The target is a DUF4333 domain-containing protein from Mycobacteroides.

Target sequence: MAEIPKSQLESDLKQAIKAKTGTSMRTVECKGPLKGQIGFKQYCVATAETDGSSAGVEVTATSVKGDGIDYDIEFVPAS

Starting antibody Fv, numbered sequentially along its heavy (H:) and light (L:) chains: VH: QVQLVQSGAEVKKPGSSVKVSCKASGGSLSTRYTSWVRQAPGQGLEWMGGIHARLGFTNYAQKFQGRVTITADESTSTAYMELSSLRSEDTAVYYCARLSLSISSRRESAVWGQGTMVTVSS VL: QSVLTQPPSVSGAPGQRVTISCTGGNSNIGSDFYVHWYQQLPGAAPKLLIYGRNSRASGVPDRFSGSQSGTSASLAITGLQADDEADYYCQSFDILNFLWFFGGGTQLTVL

Modelled complex:
Amino acid sequence: MAEIPKSQLESDLKQAIKAKTGTSMRTVECKGPLKGQIGFKQYCVATAETDGSSAGVEVTATSVKGDGIDYDIEFVPAS
Amino acid sequence: QVQLVQSGAEVKKPGSSVKVSCKASGGSLSTRYTSWVRQAPGQGLEWMGGIHARLGFTNYAQKFQGRVTITADESTSTAYMELSSLRSEDTAVYYCARLSLSISSRRESAVWGQGTMVTVSS
Amino acid sequence: QSVLTQPPSVSGAPGQRVTISCTGGNSNIGSDFYVHWYQQLPGAAPKLLIYGRNSRASGVPDRFSGSQSGTSASLAITGLQADDEADYYCQSFDILNFLWFFGGGTQLTVL
Repeated sequence: MAEIPKSQLESDLKQAIKAKTGTSMRTVECKGPLKGQIGFKQYCVATAETDGSSAGVEVTATSVKGDGIDYDIEFVPAS
Repeated sequence: QVQLVQSGAEVKKPGSSVKVSCKASGGSLSTRYTSWVRQAPGQGLEWMGGIHARLGFTNYAQKFQGRVTITADESTSTAYMELSSLRSEDTAVYYCARLSLSISSRRESAVWGQGTMVTVSS
Repeated sequence: QSVLTQPPSVSGAPGQRVTISCTGGNSNIGSDFYVHWYQQLPGAAPKLLIYGRNSRASGVPDRFSGSQSGTSASLAITGLQADDEADYYCQSFDILNFLWFFGGGTQLTVL
């Protein structure tokens, strides 16, 4: 079963957040990997570079093609 | 493909309340944060607040804090916005919308309801 | 409150290029100012045009583009058509405080 490992997902999300929103994150910490199952959800916390404030990130797998997993992200309040 | 379908137009007297519904079809309400945005005649868009039903949070714009209540019923895939103590200035079209920030692997296509006209008059 | 400033109106002739500015830019954490751009035709709900740095929403032609510098963002429309006559809004999201802001809107007239 394809998956994006936790550490790779965290790195990918840091880059994606910067690319999509312009916001530099110091860290992204996910609860686990993103499994290659359409509709699988992963939850992460992104911490801002500037002041250490946090935002929640919900990641949803949307397609699986071979080893590649496409996904959507949605910002949510940090818990 | 998610569609957001809102309840019909309403005419209300000052001091009363209105409750507008927003039903998600072709998908689940609980998968995304749903916003409420209003637009008075000839005026701009104004964000009121929103709800993420599955994650169990709501938040409100400061202007509406204390007058607006946003709820959801996951069993019917329907969000509700209730605005109390209505005044003539609350006459507006009220939209529900999914205002996504980003999609990392797809082009965005924000989803808006058709709008609900609320008229407040004596 | 909204800190996003747009000109109230802009105009251009068919075939020309116009830009619509959106200035304000301190709601996001980070160095870049990105906004979403919406088009609202008369009597219709708003429609997403541009998101992120310069990503076009589904079905939006490439004559619509976004750019940003400092605390300012711009929507550019080239090859103006009569059907572009609409109101245009920028919108930002404060991800730390989970707040959404719209600009005041810009009425585009195609002369």

All structures and binding changes here are computational predictions, unconfirmed by measurement.

The first variant is H:S105Y/L:G30S. H:S105, in CDR-H3, hydrogen-bonds to the backbone of target Y71 (target residues carry no prefix), while L:G30, in CDR-L1, grazes G22, S24 and T50. Placed in the starting design, our baseline, the pair is predicted to shift binding unfavorably. The complex cannot be modelled reliably, so contacts offer no explanation, and the baseline stays.

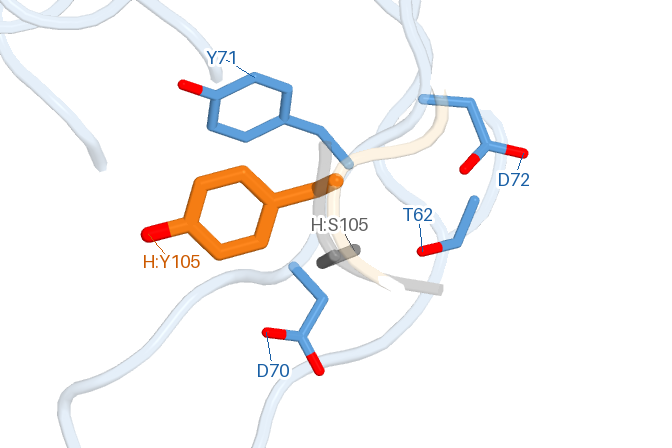
H:S105Y beside target T62, D70, Y71 and D72, with the old side chain gray, the new one orange and the target blue. In every panel, a dashed line is a polar contact in that particular model; the text counts only contacts that most of the models share.

In L:Y34H/L:Y51F, the CDR-L1 tyrosine L:Y34 starts against K20, T21 and G22, and framework L:Y51 brushes K20. This variant is predicted to bind less avidly than the baseline and is dropped. Its placement on the target is uncertain, and neither replacement can be singled out.

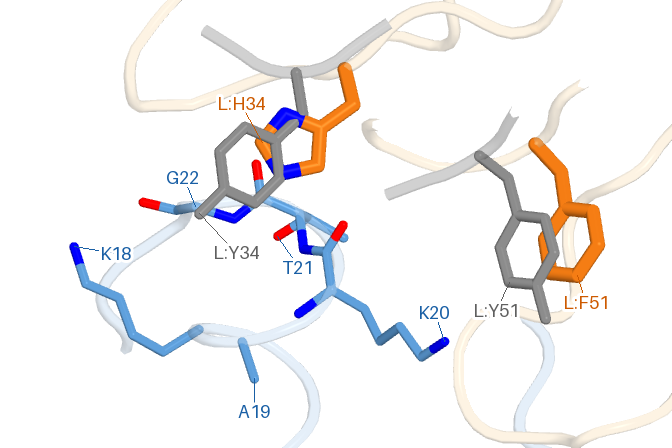
L:Y34H/L:Y51F with target residues K18 to G22.

H:S105P/L:S31W/L:F93G alters the serine bonded to Y71, a CDR-L1 serine skimming G22, and a CDR-L3 phenylalanine skimming F75. The predictions show parity in affinity, so the baseline stands. The tryptophan covers a largely nonpolar patch including M25, A48, A55 and F75, and hydrogen-bonds to S53. Losses may offset this: the Y71 bond goes, as do the bonds from L:D32 to K18 and G22.

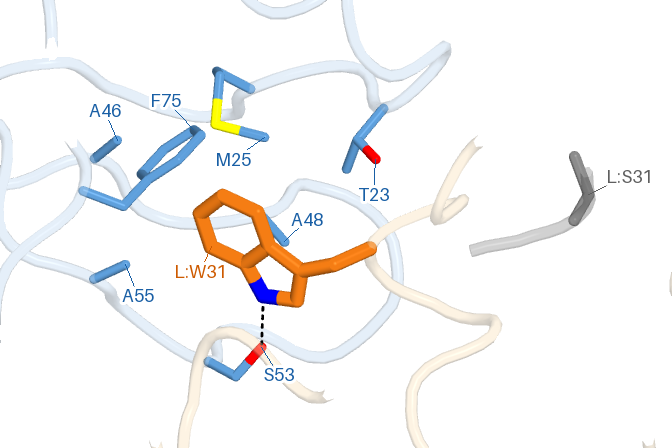
L:S31W near target T23, M25, A48, S53, A55 and F75, with the old binder laid onto the new pose.

Next is H:R54K/L:S31A. H:R54, in CDR-H2, forms a salt bridge with E58 but also lies against the like-charged K41; L:S31 just reaches G22. This form is expected to grip about as tightly as the baseline and is not adopted. Neither new residue keeps a steady contact. Losing the salt bridge may be balanced by relief from repulsion.

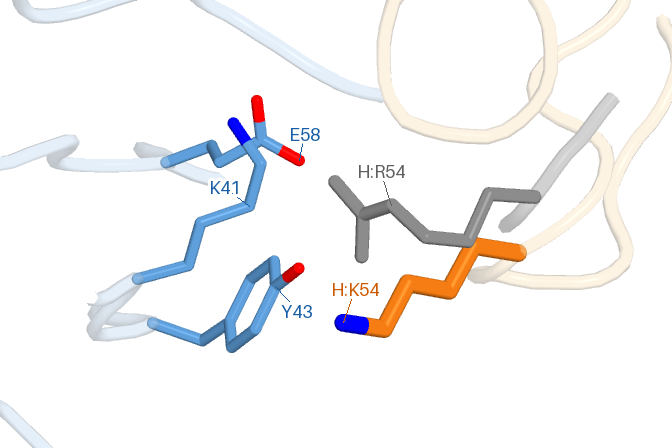
H:R54K with target K41, Y43 and E58.

L:L96F replaces a CDR-L3 leucine resting on A48, S53 and S54. Predicted affinity goes up by a large margin, making this the baseline. The phenylalanine keeps those partners and adds T23, M25 and A55. A broad ring probably covers these small side chains and the methionine more completely than leucine, burying more nonpolar surface.

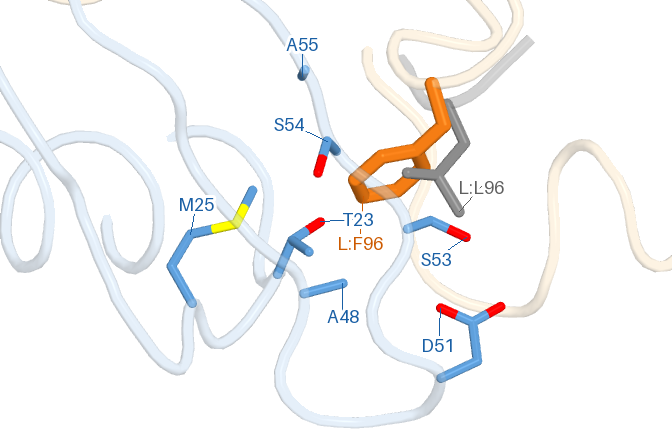
L:L96F among target T23, M25, A48, S53, S54 and A55.

H:S102N/H:S104D/L:R53S changes three residues that only graze the target in this baseline: H:S102 at I73, H:S104 at Y71 and D72, and CDR-L2 L:R53 at K20 to G22. No effect on affinity is expected, and the baseline remains. The asparagine and aspartate stay marginal and the serine has no lasting contact, so little seems to be gained or given up.

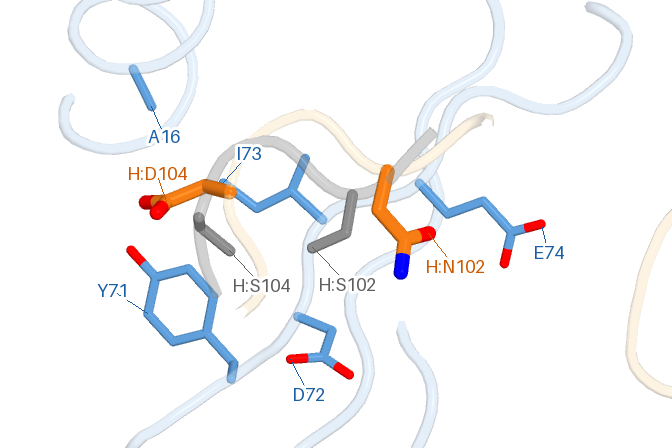
H:S104D/H:S102N near target A16 and Y71 to E74.

In H:L55Y/H:S104T/H:R107P, the outgoing CDR-H2 leucine sits on V76, H:S104 brushes Y71 and D72, and CDR-H3 H:R107 brushes D72. Together the replacements shift predicted binding favorably and become the baseline. The tyrosine spans Y43, V76 and P77 and hydrogen-bonds to E58. The threonine bonds to D72 and lies against I73, while the proline makes no steady contact. H:L101 also gains a backbone bond with F75. Fuller packing and closer pairing with the target's strand may both help, but no single replacement can claim the credit.

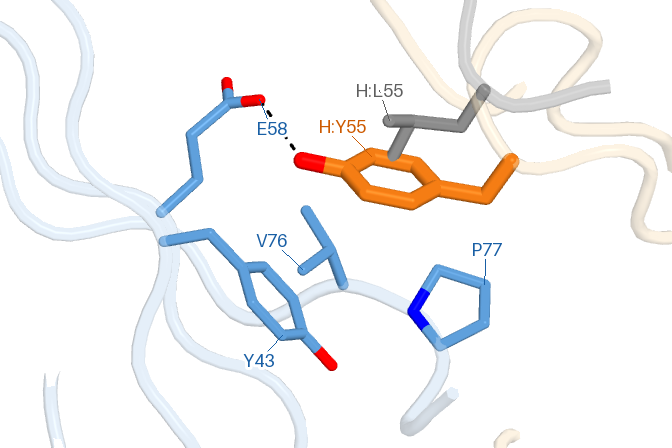
H:L55Y with target Y43, E58, V76 and P77.

H:L101D/L:D32E/L:Y34M replaces the CDR-H3 leucine that rests on E74 and pairs with the F75 backbone, a CDR-L1 aspartate now skimming T21 and T23, and the tyrosine on T21. The variant is expected to bind about as well as the baseline, which stays. H:D101 bonds to the F75 backbone, L:E32 meets G22, and L:M34 still covers T21. H:I103 loses its backbone pairing with I73, and H:T104 bonds there instead of to D72, suggesting an even trade.

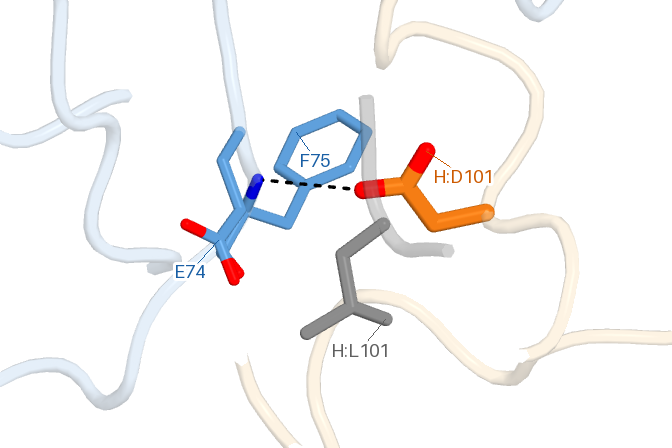
H:L101D beside target E74 and F75.

H:Y55F/H:R106I/L:F96Y alters the tyrosine bonded to E58, a CDR-H3 arginine against T62, and the ring on the M25 patch. Affinity is predicted to match the baseline, so the variant is set aside. H:F55 keeps Y43, V76 and P77 without the hydrogen bond, L:Y96 keeps its patch except T23, and H:I106 loses contact. At H:55 and L:96, the ring appears to matter more than a hydroxyl.

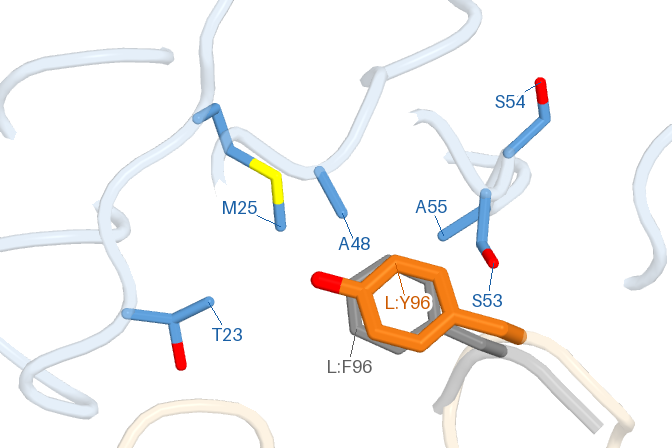
L:F96Y with target T23, M25, A48, S53, S54 and A55.

In H:F57N/L:I95L, the original CDR-H2 phenylalanine lies on P77 and the CDR-L3 isoleucine on A55 and F75. This form is predicted to grip far less tightly and is discarded. The asparagine still meets P77, and the leucine trades A55 for T21. Although H:R106 gains a salt bridge with D72, H:H52 leaves P77, and both H:L101 and H:I103 lose their backbone pairing. Losing a ring against proline, or moving a side-chain branch, may unseat CDR-H3; the two cannot be separated here.

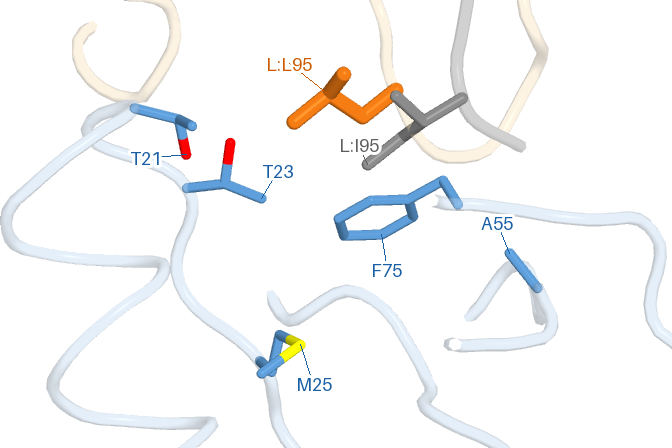
L:I95L with target T21, T23, M25, A55 and F75.

H:R32K/L:W100T replaces a CDR-H1 arginine that lies against E74 in a salt bridge, and a CDR-L3 tryptophan with no steady target contact. Predicted affinity goes up, and both replacements enter the baseline. The lysine keeps the salt bridge, and the threonine also stays clear of the target. The contacts do not explain the gain, which could come from either position.

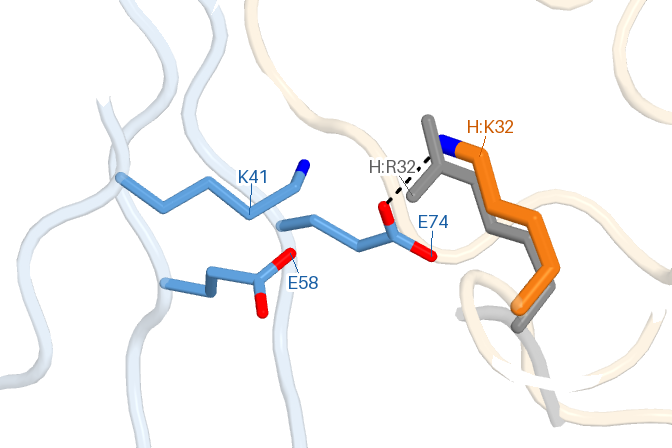
H:R32K with target K41, E58 and E74.

L:Y34W changes the ring resting on T21. The expected effect on affinity is negligible, and tyrosine stays. Tryptophan reaches F75 as well as T21, a reminder that an added contact need not improve a design.

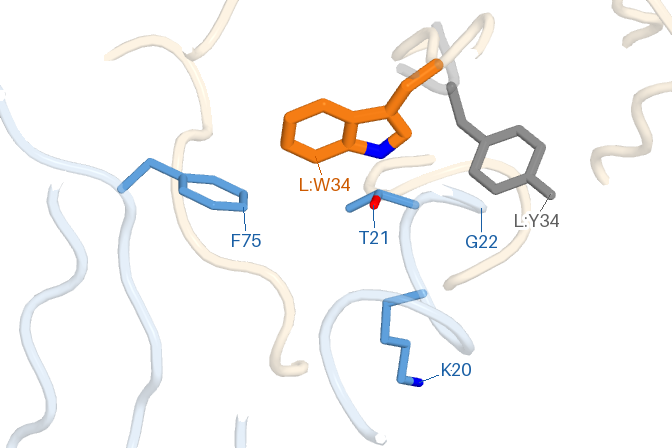
L:Y34W near target K20, T21, G22 and F75.

H:H52V replaces a CDR-H2 histidine lying against P77. In the baseline it is predicted to shift binding unfavorably, so histidine is retained. Valine still touches P77 and H:I103 gains contact with T21, but H:R54 loses its salt bridge with E58. The flat histidine may both suit proline better and help position its loop.

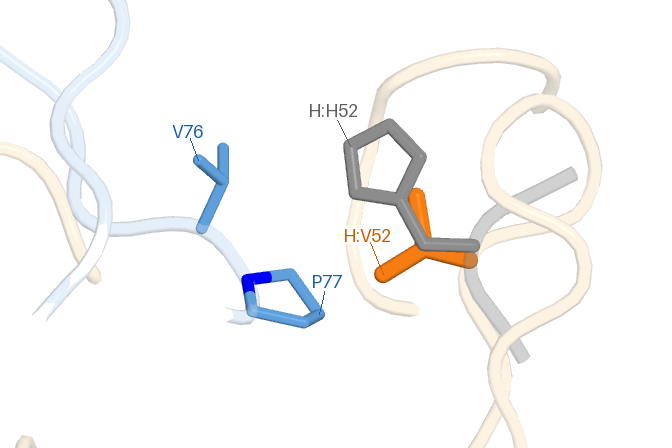
H:H52V beside target V76 and P77.

L:F33M/L:Y34F changes CDR-L1 neighbors that respectively graze and rest on T21. The variant is predicted to bind about as avidly as the baseline and is not kept. The methionine remains peripheral, and the phenylalanine covers T21 and F75. As with methionine and tryptophan at L:34, a sizable nonpolar side chain seems sufficient.

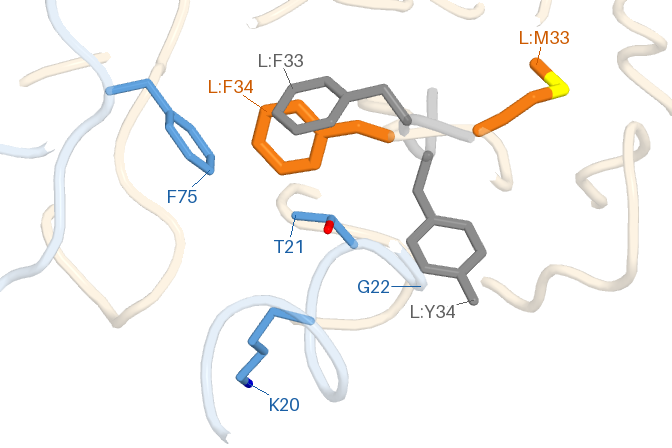
L:Y34F/L:F33M with target K20, T21, G22 and F75.

H:L101T revisits the leucine that lies on E74 and pairs with the F75 backbone. The computed result is parity in affinity, leaving the baseline unchanged. Threonine keeps the pairing, rests on F75, and adds hydrogen bonds to E74 and the F75 backbone. Those bonds may only repay the cost of shedding water, which would also fit the neutral variant carrying aspartate here.

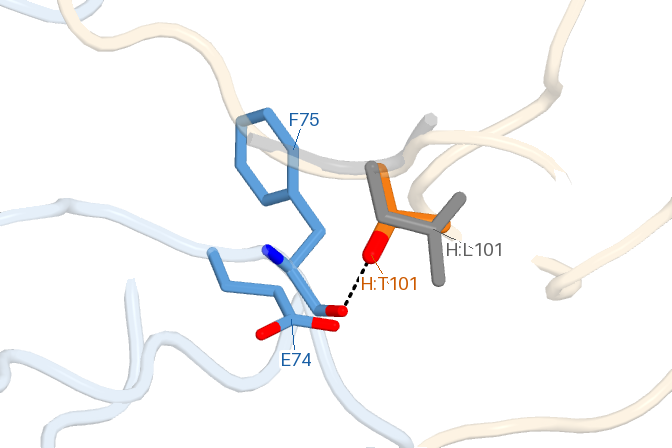
H:L101T beside target E74 and F75.

L:F33L replaces the phenylalanine that skims T21. This form is expected to grip about as tightly, and the baseline holds. Leucine has no steady target contact; as with methionine, the position seems too peripheral to matter much.

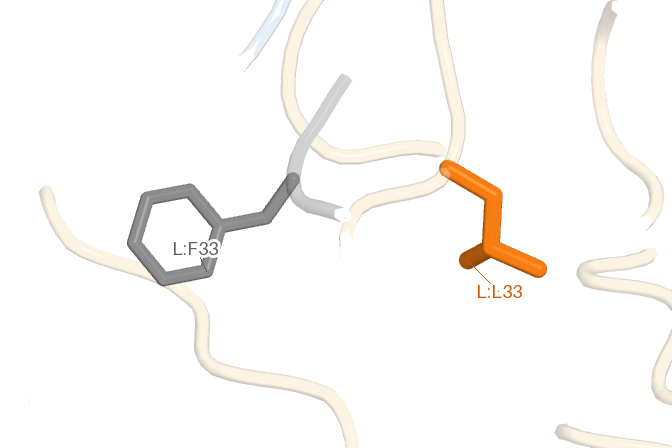
L:F33L, with the old binder laid onto the new pose and no target residue close enough to draw.

The best design overall carries H:R32K/H:L55Y/H:S104T/H:R107P/L:L96F/L:W100T. It is predicted to bind far better than the start, with a confidently modelled interface.

Final sequence: VH: QVQLVQSGAEVKKPGSSVKVSCKASGGSLSTKYTSWVRQAPGQGLEWMGGIHARYGFTNYAQKFQGRVTITADESTSTAYMELSSLRSEDTAVYYCARLSLSITSRPESAVWGQGTMVTVSS VL: QSVLTQPPSVSGAPGQRVTISCTGGNSNIGSDFYVHWYQQLPGAAPKLLIYGRNSRASGVPDRFSGSQSGTSASLAITGLQADDEADYYCQSFDIFNFLTFFGGGTQLTVL

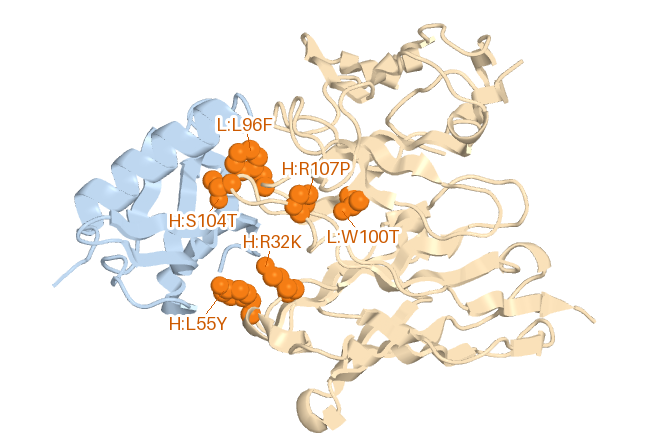
The final complex, with the target pale blue, the binder pale orange and side chains differing from the start as orange spheres.

Against this target, the predictions most clearly favor an aromatic ring at L:96, covering the patch around M25, A48 and A55. They also favor rings around V76 and P77: histidine at H:52, tyrosine or phenylalanine at H:55, and the original phenylalanines at H:57 and L:98. Between these patches, CDR-H3 pairs backbone to backbone with I73 and F75. There H:I103 lies against I17, K20, I73 and F75, and the small hydroxyl side chains of H:S102, H:T104 and H:S105 bond to D72. Isoleucine at L:95 covers A55 and F75, while positive charges at H:32 and H:54 meet E74 and E58.

L:33 and H:101 appear tolerant, and L:34 accepts several large nonpolar side chains. The predictions argue against valine at H:52, against H:S105Y/L:G30S and L:Y34H/L:Y51F as pairs, and most strongly against H:F57N/L:I95L, which disturbs the backbone pairing that a binder should probably preserve.